# Side-chain changes in a minibinder against a cupin domain protein

The target is a cupin domain-containing protein, from a family known for its small β-barrel fold. The site centers on a target loop running from P45 to P50, with V18 and P19 nearby, along with R105 and the helical residue D107.

Target sequence: MSNTTPISFQELPSRQTVPGMTGRFIHGEQHTLAYWEAEAGTVLPVHQHPHEQMTYVLSGTLEMELNGVKHTLQAHDVVVIPPHTPHGGYAVTACRLIDSFAPVREDYK

Starting binder, 89 residues: GKGYRYKISLVSTGENDYAVFKVVIENVEEEEKKEIIEFILDRLEEEGVEAYVLSSWYDPDDKELVGTFVLYNAKDEDIFIEVLEEVVR

The predicted pose of the binder on its target:
């Protein structure tokens, strides 16, 4: 049954996944949204997964490596990360981020 | 599901001594995937190895569990391999 009642990310449990970075997750049938808070200096090592990802910067400055090419993202920038695309990140400042994933990130459940 | 096999490859390293490994575990049934990941992380913790999983996924067609592990200290690779050997035994 679809969840049609609004939920605040702040009411969802948080967990630390990468040192310096916590996430809160909500899962539909086909997508996962992740709300991240990353401390300044947080490193996300380069990695990849089969899920298509979109990263939206809510606040802060994030350096993001995509296929070996570095990009600086600011608030309201968004990037699409295709399936199996190597990517990593570095929080230049404290950041708040939304990631979307399709299909669902079962490993976040 | 006993009879697992695994493959490991180095994905990346950083100037701060961390190492990122991709591990593919074969012959895994879908219901076994969470237990395997938890076993690996618990055993690493018992050995004093700081590590975490960036991502994992299961391929039902190939019955493969793929995990991307980060070791905070690349020198702990030998212990990581010993733990993976425990998974397949």
């Amino acid at each position: 049954m679809s969840n049609t009642t609004p939920i605040s990310f702040q009411e969802l449990p948080s967990r630390q996944t990468v040192p310096g970075m916590t996430g809160r997750f909500i899962h539909g049938e086909q997508h996962t949204l992740a709300y991240w808070e990353a401390e300044a200096g947080t490193v996300l090592p380069v990695h990849q997964h089969p899920h298509e990802q979109m990263t939206y910067v809510l606040s802060g400055t994030l350096e993001m490596e995509l296929n070996g090419v570095k990009h600086t993202l600011q608030a309201h920038d968004v990037v699409v990360i295709p399936p199996h695309t190597p990517h990593g990140g570095y929080a230049v400042t404290a950041c708040r981020l939304i990631d979307s994933f399709a299909p669902v990130r079962e490993d976040y459940k | 599901g006993k009879g697992y096999r695994y493959k490991i490859s180095l994905v990346s390293t950083g100037e701060n001594d961390y190492a990122v490994f991709k591990v593919v575990i074969e012959n895994v049934e879908e219901e076994e995937k969470k237990e395997i990941i938890e076993f690996i992380l618990d055993r690493l913790e018992e050995e004093g190895v700081e590590a975490y999983v960036l991502s994992s996924w299961y391929d039902p067609d190939d019955k493969e569990l793929v995990g991307t592990f980060v070791l905070y200290n690349a020198k702990d690779e030998d212990i990581f391999i010993e733990v993976l050997e425990e998974v397949v035994r």

Everything said here about structures and binding comes from computed predictions, with nothing measured.

The binder initially meets the target mainly through its β-strands. Its Y18 and V20 (strand 2) and V70 (strand 4) rest against target P45, while strand 3 runs along the site and makes backbone hydrogen bonds to target R105 and D107. Each variant is made from the running best, which begins as the starting design. All mutations are in the binder.

## E47R

E47 sits in helix 1 and has no stable contact with the target. Reversing its charge leaves predicted binding about the same, and the starting design stays. Arginine finds no partner either, which probably explains the indifference.

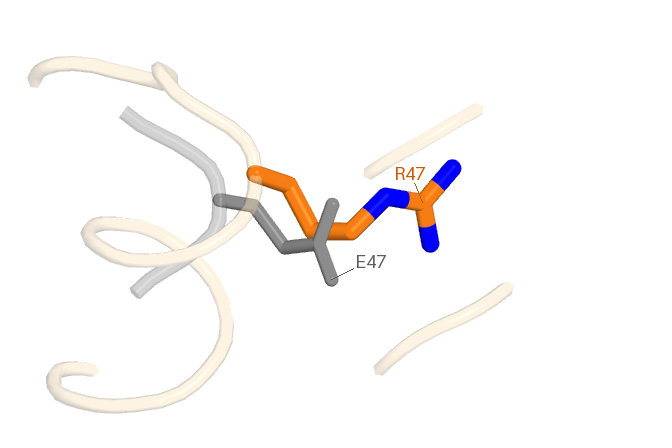
E47R, with the old side chain gray and the new one orange; target residues, blue in the close-ups, are too distant to appear here. Each close-up shows one of several predicted models, with close polar atoms joined by dashes; some don't hold up in repeat predictions, and the text doesn't count them.

## K33N+S55R+W57L

K33 in helix 1 has no lasting target contact. On strand 3, S55 grazes target H47, Q48, H49, R105 and D107, and W57 lies against target H49 and P50. Predicted binding is far weaker, with no reliable placement of the binder. Arginine may be too large for the space around position 55, but the three mutations cannot be separated here.

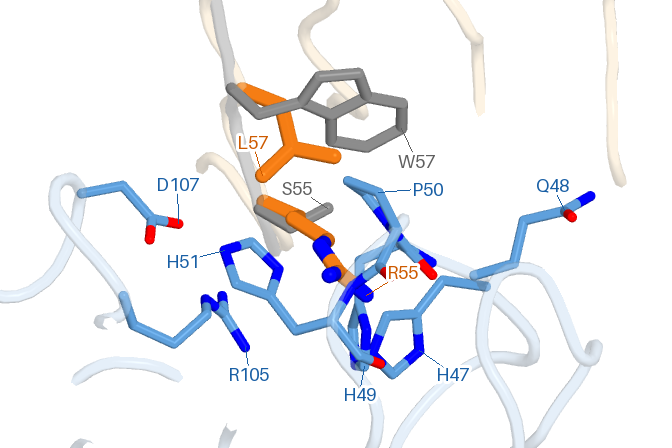
S55R and W57L laid onto the earlier pose, beside target H47 to H51, R105 and D107.

## K33R+S55K+S56N

K33 and the closely surrounded S55 change along with S56, whose backbone hydrogen-bonds to target D107. This variant comes out far behind in the prediction, and no convincing complex forms. A long, positive lysine near target R105 is a plausible cause, though it is not isolated.

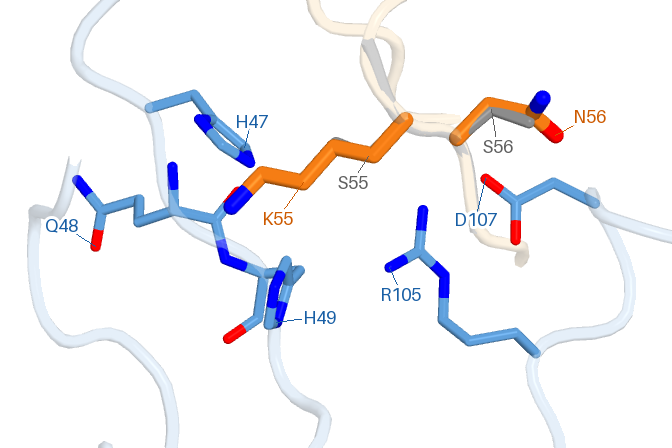
S55K and S56N superimposed on the earlier pose, with target H47, Q48, H49, R105 and D107.

## V20K

V20 is one of the side chains gathered around target P45. Lysine here is expected to reduce affinity sharply. The binder no longer settles into a clear position, presumably because covering a nonpolar proline ring would strip water from the charged amine.

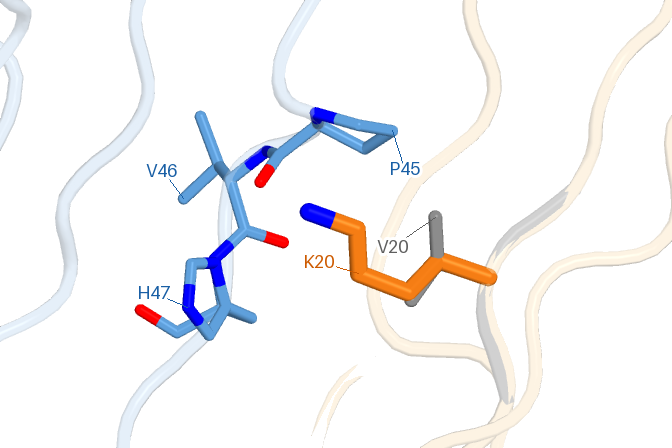
V20K placed on the earlier pose, next to target P45, V46 and H47.

## V70L+Y72F

V70 touches target P45, and Y72, in a binder loop, touches target P19. The score is essentially level, so neither mutation is kept. Leucine and phenylalanine retain those contacts, and binder S55 gains a hydrogen bond to the backbone of target Q48. Both prolines seem to accept other nonpolar partners.

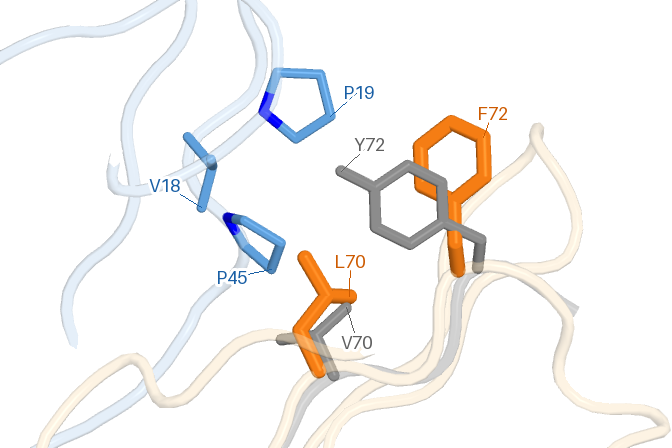
V70L and Y72F with target V18, P19 and P45.

## L54R

L54 on strand 3 leans on target H47, and its backbone hydrogen-bonds to target R105. The mutation is computed to be highly unfavorable, leaving no trustworthy binding geometry. Arginine likely spoils a compact hydrophobic contact while bringing positive charge near that target arginine.

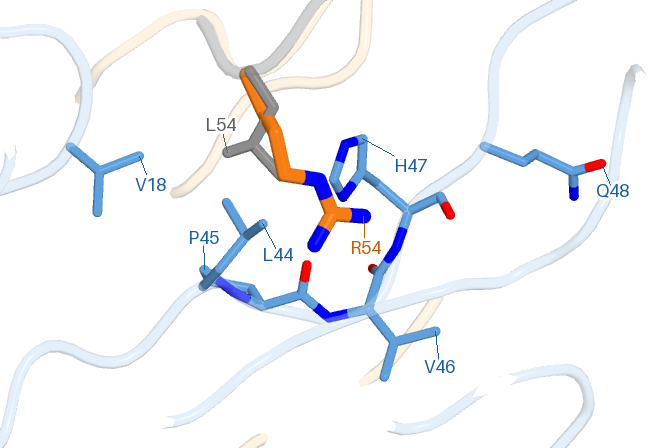
L54R overlaid on the earlier pose, with target V18 and L44 to Q48.

## S56G+V70D

S56 supplies the backbone bond to target D107, and V70 helps cover target P45. The pair is inferior by the score, and the binder's placement becomes uncertain. Aspartate is a poor partner for proline, and glycine can loosen a strand, so either could be responsible.

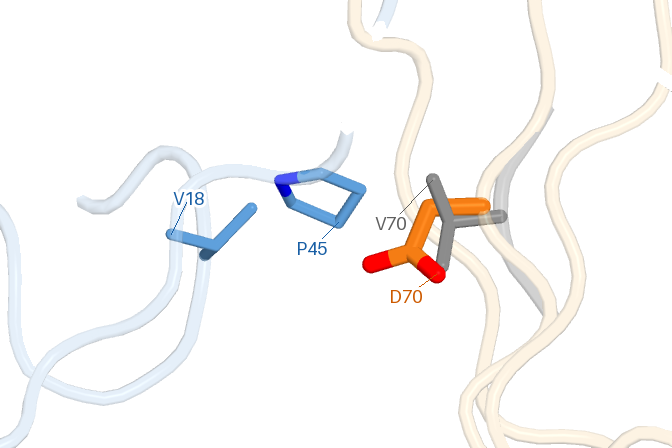
V70D near target V18 and P45.

## K33H+Y52R+S56Q

Y52 on strand 3 covers target V18 and P19; it changes together with the noncontacting K33 and with S56, the partner of target D107. Predicted binding is weaker, without a well-defined complex. Losing an aromatic ring from a nonpolar patch is one reasonable explanation, although the other mutations may contribute.

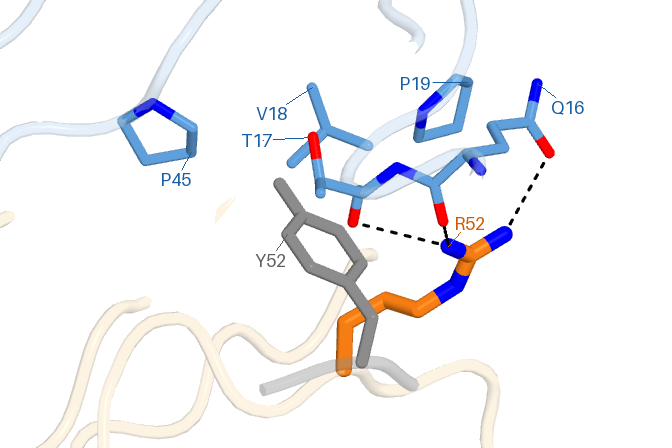
Y52R with target Q16 to P19 and P45.

## S56N

S56, bonded through its backbone to target D107, now changes alone. The prediction hardly moves, and the starting design remains the running best. Asparagine keeps the bond, which needs no particular side chain. Binder W57 gains contact with target H84, while binder Y52 loses target P19. This points toward S55K as the likelier problem in K33R+S55K+S56N.

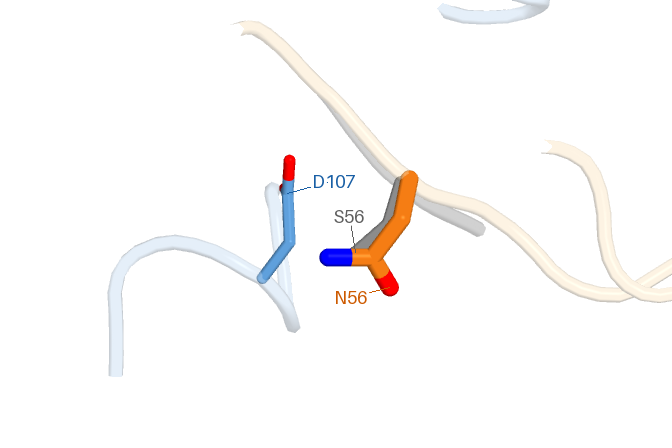
S56N beside target D107.

## S55H

S55 lightly brushes target H47 to H49, R105 and D107. Histidine in its place comes out behind in the prediction, with no dependable pose. Together with the arginine and lysine variants, this suggests that the space is too tight for a large side chain.

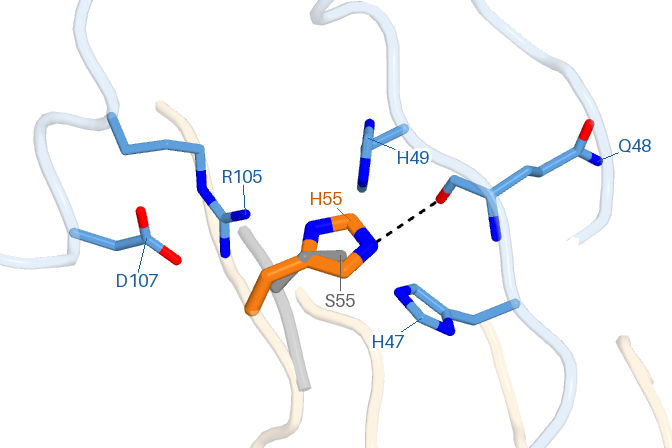
S55H among target H47, Q48, H49, R105 and D107.

## W57L

W57 spans target H49 and P50. With leucine, predicted binding is stronger, and this becomes the running best. L57 touches only P50, while binder Y18 gains a hydrogen bond to the backbone of target V46. The smaller residue may let the sheet settle differently. W57L alone therefore seems unlikely to explain the result of K33N+S55R+W57L.

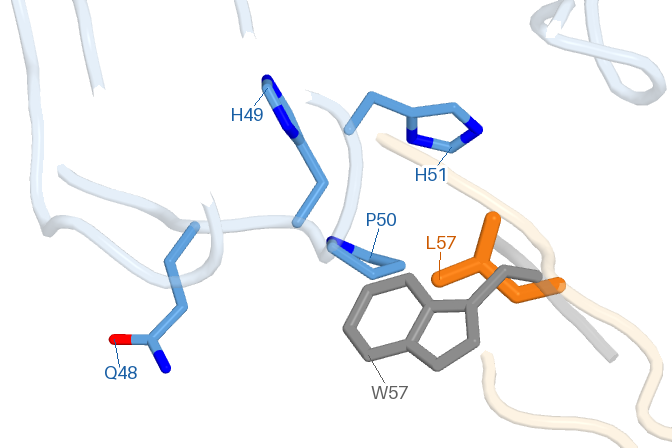
W57L against target Q48, H49, P50 and H51.

## K22E+L57W+T68N

K22 on strand 2 has no regular target partner, L57 rests on target P50, and T68 on strand 4 only skims target H47. The combination is expected to enhance affinity greatly and is carried forward.

E22 hydrogen-bonds to target Q48, N68 lies against H47 and bonds to the Q48 backbone, and the restored W57 covers Q48, H49 and P50. Binder S55 now bonds to the Q48 backbone and contacts H49, and binder L54 reaches P45. Binder Y18 loses its bond to target V46, and binder Y52 its contact with target V18.

The polar network around Q48 probably drives the gain. Since tryptophan is back, only K22E+T68N separates this design from the start, so that pair accounts for its predicted advantage over the start, in unknown shares.

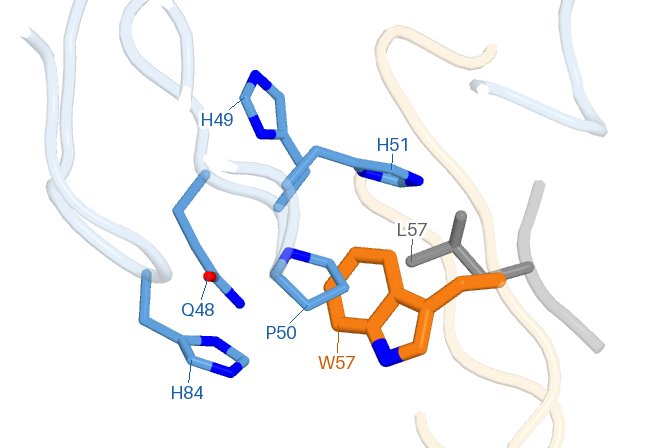
L57W with target Q48 to H51 and H84.

## S55N

In the running best, S55 hydrogen-bonds to the backbone of target Q48 and sits against H49. Asparagine is computed to be strongly unfavorable. It keeps the Q48 bond, but binder L54 loses its backbone bond to target R105, and binder N68 loses both of its contacts. Binder V20 and Y52 pick up target P45 and V18, respectively. Even this modest enlargement appears to push neighboring residues out of position.

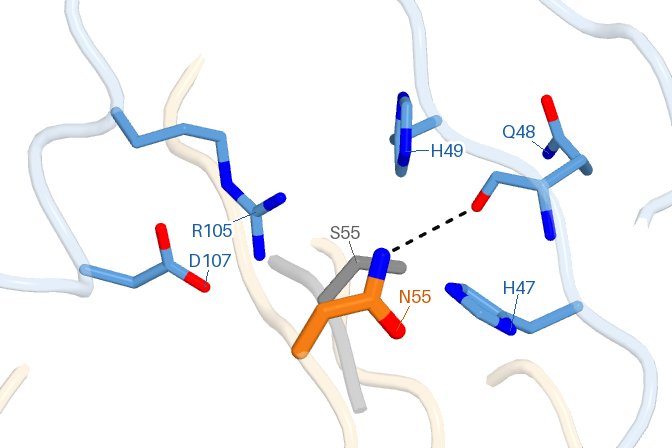
S55N surrounded by target H47, Q48, H49, R105 and D107.

## E30D

E30 in helix 1 makes no persistent target contact. Predicted affinity is about unchanged, and the mutation is not kept. Aspartate preserves the charge and also stays off the target, so little effect would be expected.

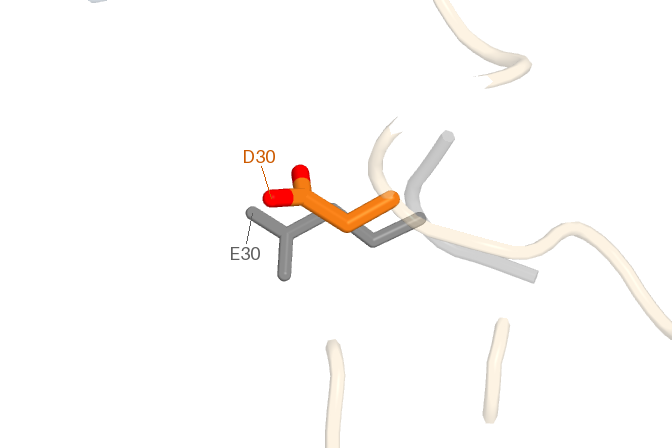
E30D, with no target residue near enough to show.

## D59E+Y72M

D59 on strand 3 has no consistent target contact, while Y72 rests on target P19. This variant comes out ahead in the prediction and becomes the running best. Neither new side chain holds a steady contact, but binder Y52 regains target V18. Removing the ring at 72 might give Y52 room, though the contacts do not clearly explain the gain or show which mutation matters.

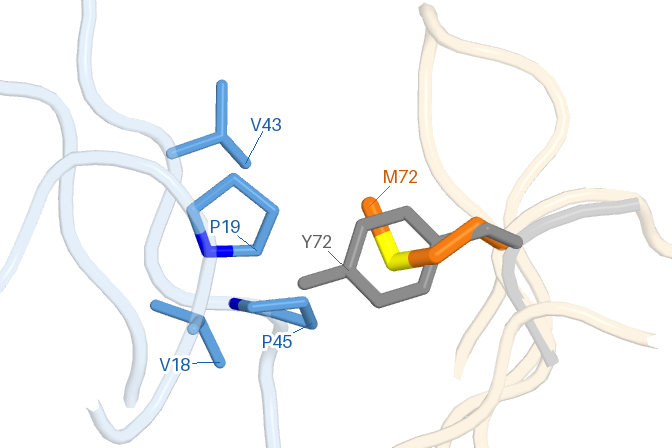
Y72M with target V18, P19, V43 and P45.

## N16W

N16, in a binder loop, just reaches target V43. Tryptophan roughly ties by the score, so the running best stands. It lies against target V43 and Y90, yet the added contact brings no evident predicted benefit, for reasons the contacts leave unclear.

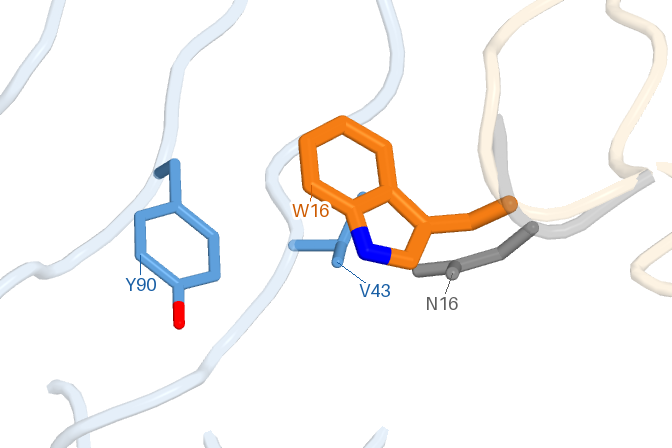
N16W next to target V43 and Y90.

## The final design and what the target wants

The overall best is K22E+D59E+T68N+Y72M relative to the start, with far stronger predicted binding and a confidently modelled interface.

Final sequence: GKGYRYKISLVSTGENDYAVFEVVIENVEEEEKKEIIEFILDRLEEEGVEAYVLSSWYEPDDKELVGNFVLMNAKDEDIFIEVLEEVVR

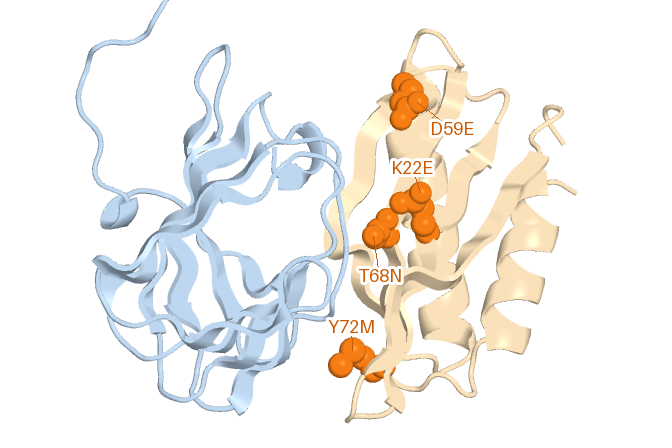
The final complex, with the target pale blue, the binder pale orange and side chains that differ from the start as orange spheres.

The predictions favor a binder sheet that combines nonpolar cover for the target's prolines with hydrogen bonds to its central loop. Binder Y18, L54 and V70 surround target P45, binder Y52 covers target V18 and P19, and binder W57 covers target Q48 to P50. Leucine at 57 is favored in the starting background but is untested alongside E22 and N68.

Among polar contacts, they favor binder E22, S55 and N68 converging on target Q48, with serine preferred over every larger residue tried at 55. Binder S12 and Y18 bond to the backbone of target V46, and the backbones of binder L54 and S56 hold target R105 and D107.

The changes to avoid are added bulk at binder position 55 and positive charge at 20 or 54. Charge at 52 or 70 is also suspect, though it appears only in combined mutations. The single helix mutations and a large aromatic at 16 offer no clear predicted gain.